# A helical minibinder against RfaH

Our target was RfaH from Cellvibrionales, a transcription antitermination protein that helps RNA polymerase keep going through long operons.

Target sequence: MESWFLLQTKSKQEGRAVENLERQGVKSFCPMIKVEKLSRGSRVVKEEALFPGYLFVNFDQSSVSSTTVRSTRGVSHFVTSAGLPVKVPESLINQLMLRTDAGNDETVSSLPSKGERLQIIDGPFRGLNAVFSQPDGDRRAIVLINLLNQQVSASLPFASLVADERVDV

We began with a helical minibinder of 64 residues.

Starting sequence: MSEKFEKYSEDLLEAFMKFLKYIFKDFKDLSPKQIRRILKFLRIIFGDNEELYEEALRKLRKAQ

A model of the two together, with the target as the first chain:
């Protein structure tokens, strides 16, 4: 009976592992999502693994050797529990396939959340704390700052903002 | 029928939480950035079902 198992891949080699497992007749699944993130001071949307460094494989242990799977290029090892490869319920796999299907256009934002505290590291407001309100195009954010004992909105470059690590929960 | 539907949803949530525990090392010593990643992923997976999303959050808090 085929079962789903969890693999850890070598760093950034999920695609290599998927390709090589397919060549060995082992079904694999690496859920991918679109992520909105900052890259070089600009908002971009990139496709990334939902769980970087992990993928799922489907095979029958009585028909395909676990050693064959483990020795595949791009694969590091099976994730184990009590010394045995972890089985993943098919219902979880089906839900992941549904939620990460190409027809699902949802994009995960890795931008600050509204209300998140930031620190201003550049420009005329350098050293002040800010509260993220919303993006202002691809390269700027509307933030709330305390200036002259008043809270004001300002549009600042994303490049001038970093997470305030003392309150980043 | 209602009980069976409820059980199916709980089984899926439990399996997903177990999977997250493997990925994030039993939720031990998580950085704030890792916690936000988990929260965003929970919203993606369970976002259309507020009840399941809230239950996932409760399970995450209990695991810590």
């Amino acid at each position: 009976m085929e079962s789903w198992f969890l693999l850890q891949t070598k760093s950034k080699q999920e695609g290599r592992a998927v390709e090589n497992l397919e060549r060995q007749g082992v079904k694999s699944f690496c859920p991918m999502i679109k992520v909105e993130k900052l890259s070089r001071g600009s908002r971009v949307v990139k496709e990334e693994a939902l769980f970087p460094g992990y993928l799922f494989v489907n095979f029958d242990q009585s028909s395909v050797s676990s050693t064959t799977v483990r020795s595949t290029r791009g694969v590091s090892h099976f994730v184990t529990s009590a010394g045995l490869p972890v089985k993943v319920p098919e219902s979880l796999i089906n839900q992941l396939m549904l939620r990460t299907d190409a027809g699902n256009d949802e994009t995960v934002s890795s931008l600050p959340s509204k209300g998140e505290r930031l620190q201003i590291i550049d420009g005329p407001f350098r050293g002040l704390n800010a509260v993220f309100s919303q993006p202002d195009g691809d390269r700027r954010a509307i933030v709330l700052i305390n200036l002259l004992n008043q809270q004001v909105s300002a549009s600042l470059p994303f490049a001038s903002l970093v997470a305030d690590e003392r309150v980043d929960v | 029928m209602s009980e069976k539907f409820e059980k199916y949803s709980e089984d899926l949530l439990e399996a997903f939480m177990k999977f997250l525990k493997y990925i994030f090392k039993d939720f031990k010593d998580l950085s704030p950035k890792q916690i936000r990643r988990i929260l965003k992923f929970l919203r993606i997976i369970f976002g259309d079902n507020e009840e399941l999303y809230e239950e996932a959050l409760r399970k995450l808090r209990k695991a810590q």

The site on the target included a largely hydrophobic surface of Leu6, Leu50, Phe51, Tyr54 and Phe56, beside a helix carrying Leu92, Gln95 and Arg99. Every structure and verdict you will meet was computed, and none was measured.

In each round, a script edited the best design so far, which I'll call the template. Edited residues always belong to the binder, and the residues they touch belong to the target.

## The two contact helices

We opened on helix 2, with Pro32→Ala and Arg37→Lys. The proline grazed Val169, and the arginine lay against Pro52. The pair was predicted to be deleterious. The variant could not be placed on the target with confidence, so there were no new contacts to explain why.

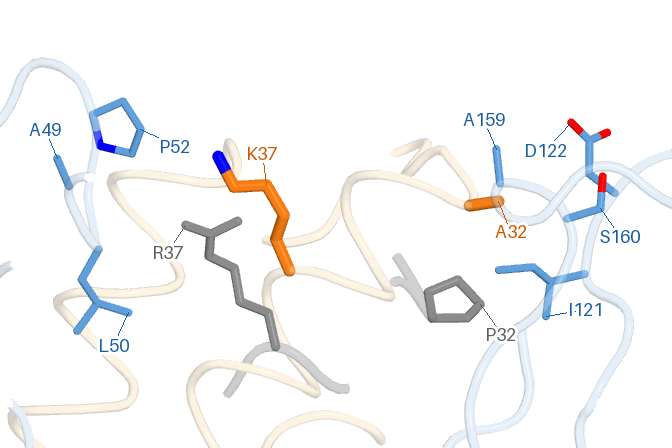
Arg37→Lys and Pro32→Ala near target Pro52, Ile121 and Asp122, with old side chains gray, new ones orange and target residues blue. Each close-up shows one of several predicted models, with close polar atoms joined by dashes; the text counts only contacts that most of the models share.

Round 2 moved to helix 1, with Leu12→Ser and Ile23→Phe. Leu12 rested on Leu92 and Gln95, and Ile23 on Phe51 and Tyr54. This variant was less likely to bind, by the model, and again had no reliable placement. Serine may have offered too little hydrophobic surface, or phenylalanine too much bulk.

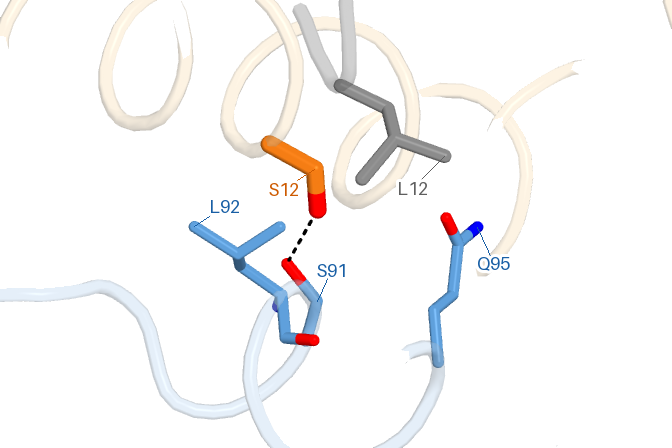
Leu12→Ser beside target Ser91, Leu92 and Gln95.

Round 3 paired Asp11→Glu, at a position with no lasting contact, with Phe41→Trp, whose original ring lay on Leu50 and Phe51. The result was expected to be a far stronger binder and became the template.

Glu11 made no lasting contact either, but Trp41 kept both neighbors and added a hydrogen bond to the Leu50 backbone. As the binder shifted, Ile45 gave up packing against Arg99 and gained a backbone hydrogen bond to Gln95. Tryptophan offers a broad ring and an NH donor, which plausibly suited a greasy patch beside accessible backbone, though the edit was never tested alone.

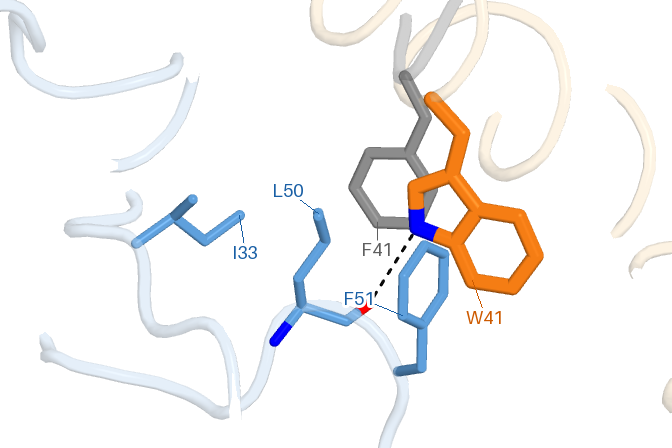
Phe41→Trp with target Ile33, Leu50 and Phe51.

Next came Phe16→His and Lys40→Val. Phe16 touched Phe51 and Leu92, while Lys40 leaned on Val108. By the model, this design was much less likely to bind.

Val40 still met Val108. His16 kept Leu92 and hydrogen-bonded to Gln95, but lost Phe51. The binder moved, bringing its Leu20 and Phe24 onto Phe51 and its Arg37 into a salt bridge with Glu48, while Trp41 lost its hydrogen bond and Tyr8 left Ser91. The new contacts apparently did not repay those losses.

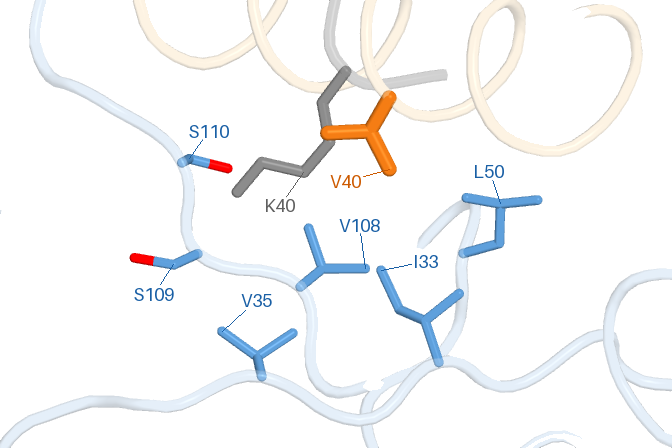
Lys40→Val near target Leu50, Val108 and Ser109.

In round 5 we had Ala15→Met and Asp48→Tyr. The alanine sat against Pro89 and Leu92, and the aspartate, in a loop, formed a salt bridge with Arg99. The combination was predicted to be strongly deleterious, and no trustworthy complex emerged. Methionine may have crowded a tight spot, and tyrosine could not supply the negative charge; either might have been responsible.

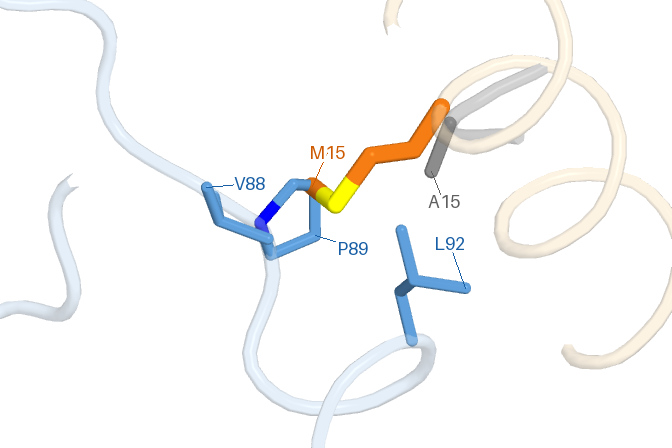
Ala15→Met laid onto the earlier design's pose, near target Val88, Pro89 and Leu92.

Round 6 made a single edit, Phe16→Asn, replacing the ring that touched Phe51 and Leu92. We were left with what was expected to be a much weaker binder, with no dependable pose. Here one position took the blame. Taken with the histidine variant, this suggested that these hydrophobic neighbors preferred a large nonpolar partner.

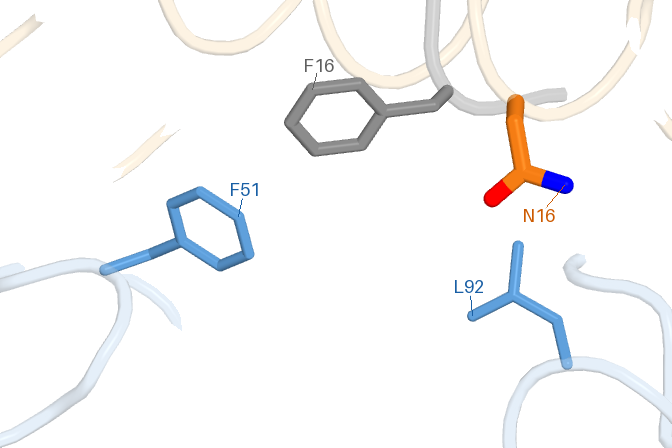
Phe16→Asn beside target Phe51 and Leu92.

## The rim and the aromatic patch

Round 7 tried Leu39→Tyr, where the leucine had no regular partner on the target. The edit was predicted to be beneficial, and we carried it forward. In a shifted pose, the tyrosine reached Val162. Its longer side chain may have picked up hydrophobic surface outside the main site.

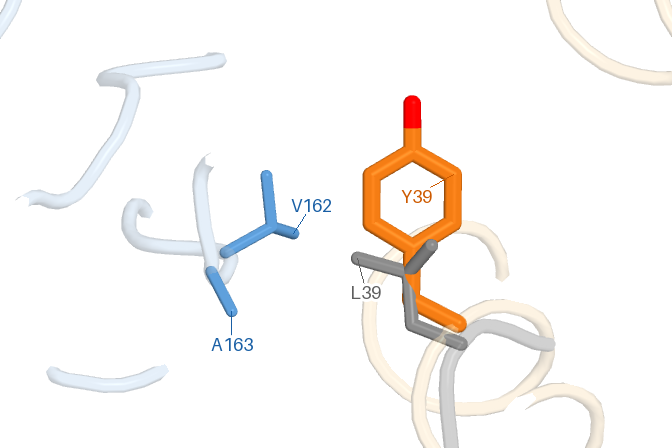
Leu39→Tyr near target Val162 and Ala163, with the old binder laid onto the new pose.

Then came Phe19→Met with Ile35→Lys. Phe19 spanned Leu6, Phe51, Phe56 and Leu92, and Ile35 touched Ile121. The model rated this variant less likely to bind. Met19 retained only the two phenylalanines and Lys35 found no stable partner, although Ile45 reached Leu50 as the binder shifted. A flexible methionine probably covered the patch less fully than a ring, but the lysine may also have contributed.

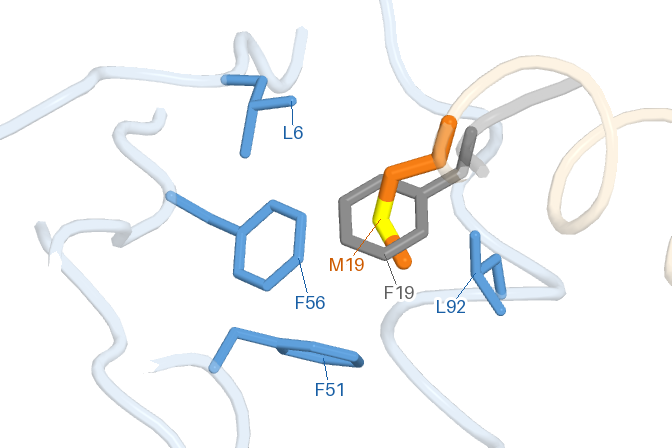
Phe19→Met among target Leu6, Phe51, Phe56 and Leu92.

Round 9 combined Ser9→Ala and Ala15→Gly. Ser9 had no consistent contact, while Ala15 rested on Pro89. This design was expected to be a stronger binder, and it took over as the template.

Ala9 stayed out of contact, and Gly15 only brushed Pro89 and Leu92. The gains appeared elsewhere: Leu12 met Ser91, Ile45 met Leu50, and Phe46 met Gln95. Removing a methyl group may have let the helices settle more snugly, which would fit the poor showing of the Met15 variant. Alanine also favors a helix more than serine does, so both edits could have helped.

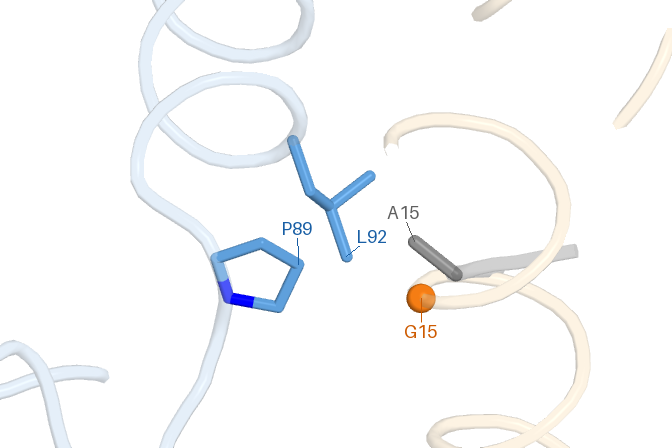
Ala15→Gly beside target Pro89 and Leu92.

Out on helix 3, round 10 introduced Leu57→Arg at a position with no persistent target contact. The prediction was neutral, and the template stayed. Arginine found no partner either, which probably explained the indifference, although Tyr22 lost touch with Val79.

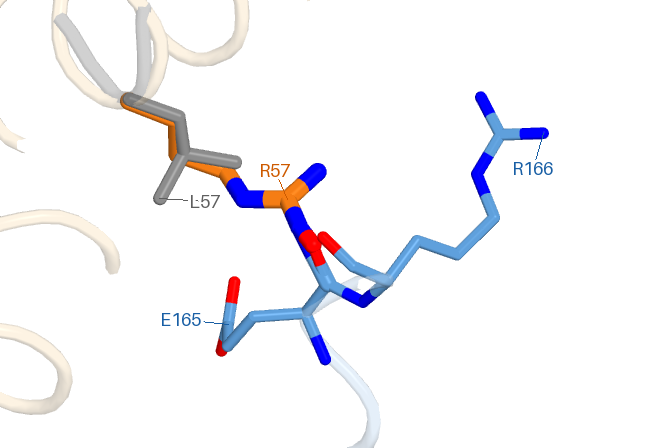
Leu57→Arg near target Glu165 and Arg166, with the old binder laid onto the new pose.

## The hydrophobic face and its flanks

Round 11 brought Ile23→Val and Trp41→Ile. Ile23 lay on Tyr54, and Trp41 covered Leu50 and Phe51 while hydrogen-bonding to the Leu50 backbone. Together the edits made binding far less likely, by the model.

Both smaller residues kept their packing partners, but isoleucine had no side-chain donor for the hydrogen bond. The binder shifted, and Arg37 bonded to Glu48 and the Ala49 backbone. Meanwhile Leu12 left Ser91, Ile45 left Leu50, and Ile44 lost a backbone hydrogen bond to Arg99. Losing the indole was a plausible cause, though the valine could have shared the blame.

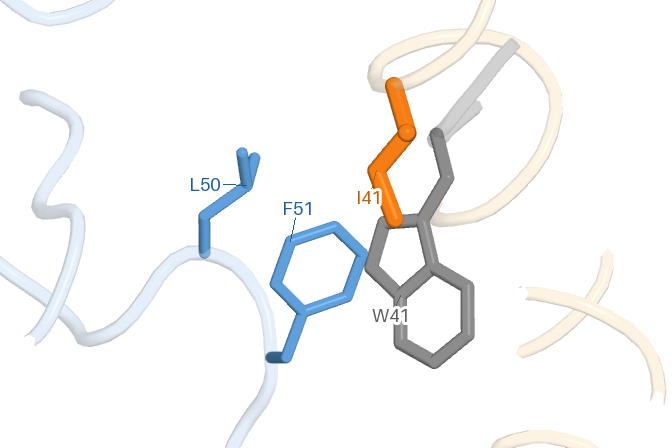
Trp41→Ile against target Leu50 and Phe51.

Round 12 tested Ile35→Val alone. In the current template, Ile35 no longer held a steady contact. The edit was predicted to be neutral and was not kept. Valine was equally unengaged, so trimming one carbon presumably cost the interface little.

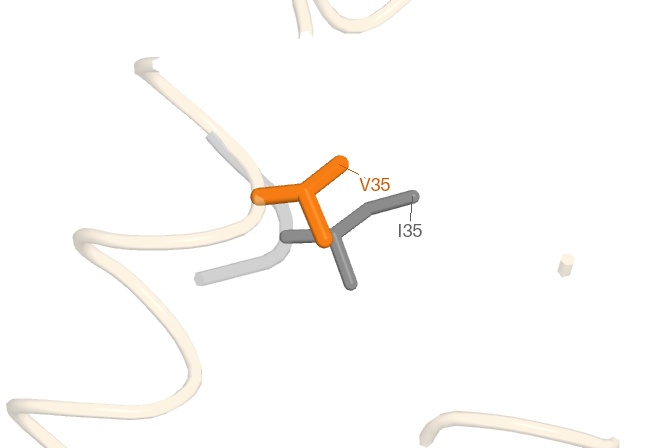
Ile35→Val, with no target residue close enough to be drawn.

In round 13, Lys18→Ile accompanied Ile23→Val. The lysine had no fixed partner, and Ile23 touched Tyr54. The model pointed to a weaker binder. The pose moved, but Ile18 stayed unengaged and Val23 still met Tyr54, so the contacts offered little explanation. Both Val23 variants had now fallen short, hinting that the extra carbon of isoleucine was useful.

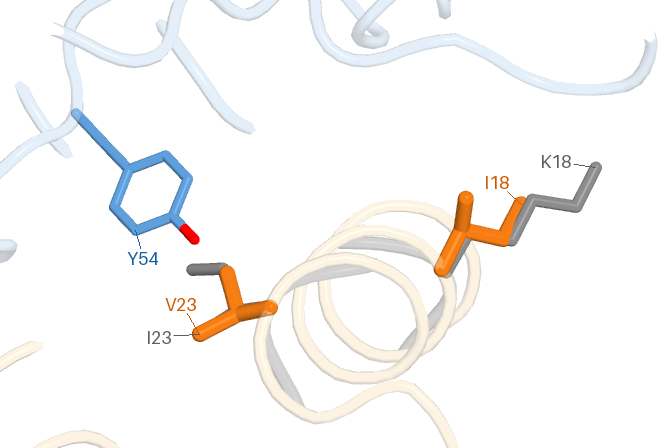
Ile23→Val and Lys18→Ile, with target Tyr54.

Round 14 joined Phe19→Lys to Asp48→Ser. Phe19 nestled against Leu6, Phe51 and Phe56; Asp48 now hydrogen-bonded to Gln95 and lay against Arg99. The predicted effect was severely deleterious. The binder adopted a different pose altogether, with Lys19 disengaged and Ser48 hydrogen-bonded to Glu106. Burying a charge in that hydrophobic patch would have been costly, and removing the acid beside Arg99 may have compounded the problem.

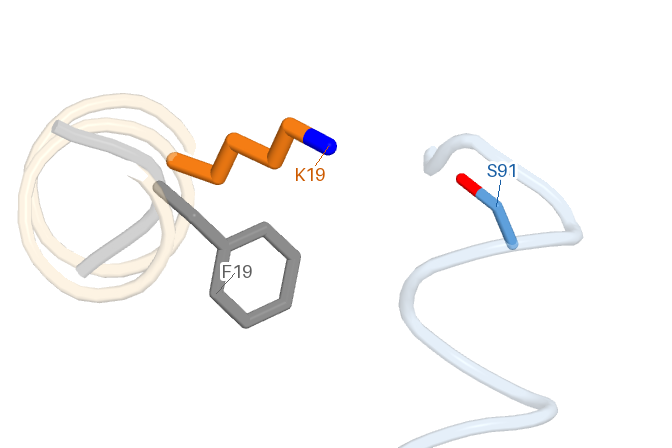
Phe19→Lys near target Ser91, with the old binder laid onto the new pose.

Round 15 made the edits Glu11→Leu and Lys33→Glu. Glu11 skimmed Pro89 and Ser91, and Lys33 had no regular contact. Binding became less likely, by the model. Leu11 only grazed Ser91 and Glu33 remained free, while Tyr22 lost Val79 and Asp48 lost its hydrogen bond to Gln95. Those distant losses may have mattered, but their cause was unclear.

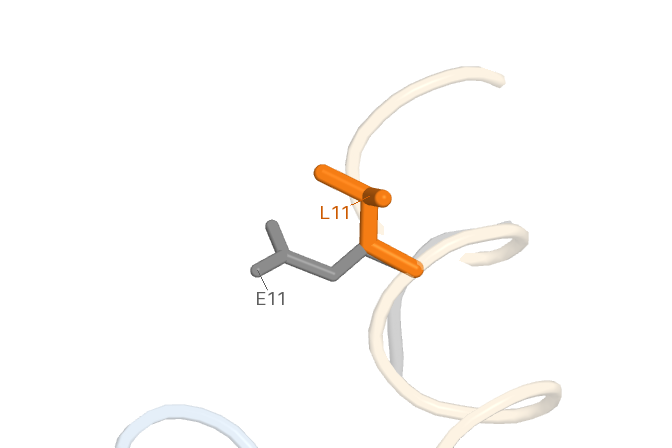
Glu11→Leu, with the old binder laid onto the new pose and no target residue close enough to be drawn.

Round 16 paired Arg36→Lys with Phe46→Leu. Arg36 lacked a lasting partner, whereas Phe46 lay against Gln95. This variant was expected to be a weaker binder. In the shifted complex, Lys36 was also unengaged and Leu46 scarcely reached Gln95. The flat ring may have covered the glutamine better than a branched side chain could.

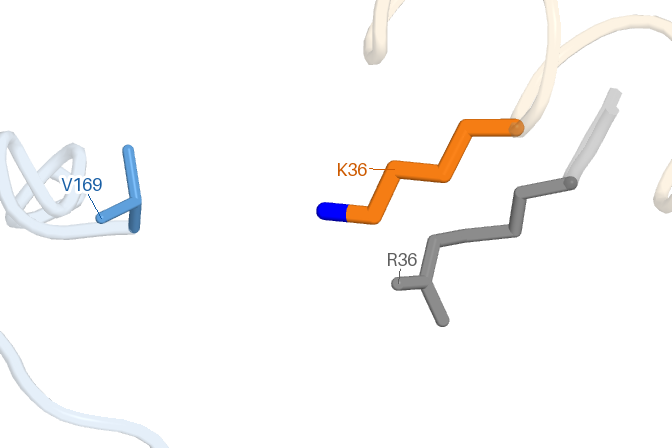
Arg36→Lys near target Val169.

## The interface as a whole

The best design was the template from round 9, carrying Ser9→Ala, Asp11→Glu, Ala15→Gly, Leu39→Tyr and Phe41→Trp.

Final sequence: MSEKFEKYAEELLEGFMKFLKYIFKDFKDLSPKQIRRIYKWLRIIFGDNEELYEEALRKLRKAQ

It was expected to be a far stronger binder than the starting design, and its interface was modelled with confidence. Tyr39's contact with Val162 was not among its main contacts, so my explanation for that edit remained tentative.

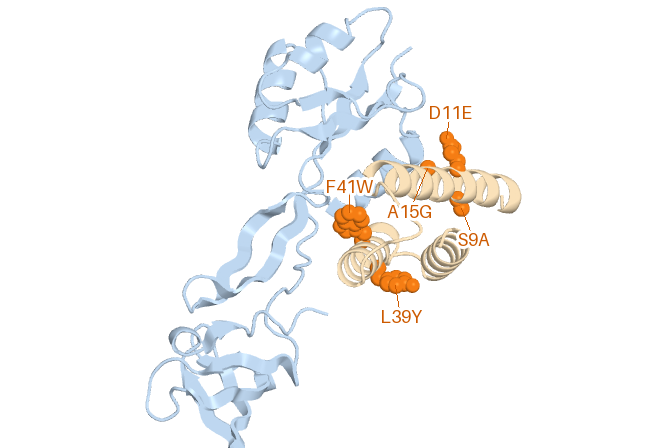
The final complex, with the target pale blue, the binder pale orange and side chains that differ from the start as orange spheres.

So what did this target want? On helix 1, the predictions favored a continuous hydrophobic face: Leu12 and Phe16 against Leu92, Phe19 over Leu6, Phe51 and Phe56, and Ile23 on Tyr54. Tyr22 extended that face to Val79, Ser81 and Val86, though it was never varied. Position 15 seemed to need very little side chain beside Pro89.

On helix 2, they favored a large ring with a hydrogen-bond donor at 41, facing Leu50 and Phe51, and an aromatic at 46 against Gln95. Tyrosine was preferred to leucine at 39. The unedited Ile44 and Ile45 added packing around Leu50 and backbone hydrogen bonds to Arg99 and Gln95, and the best designs all kept an acid at 48 beside Arg99.

The predictions argued against polar or charged residues at 12, 16 and 19, bulk at 15, smaller side chains at 23, 41 and 46, and loss of that acid. Of these warnings, only the one at 16 rested on an isolated edit; the others were inferred from pairs.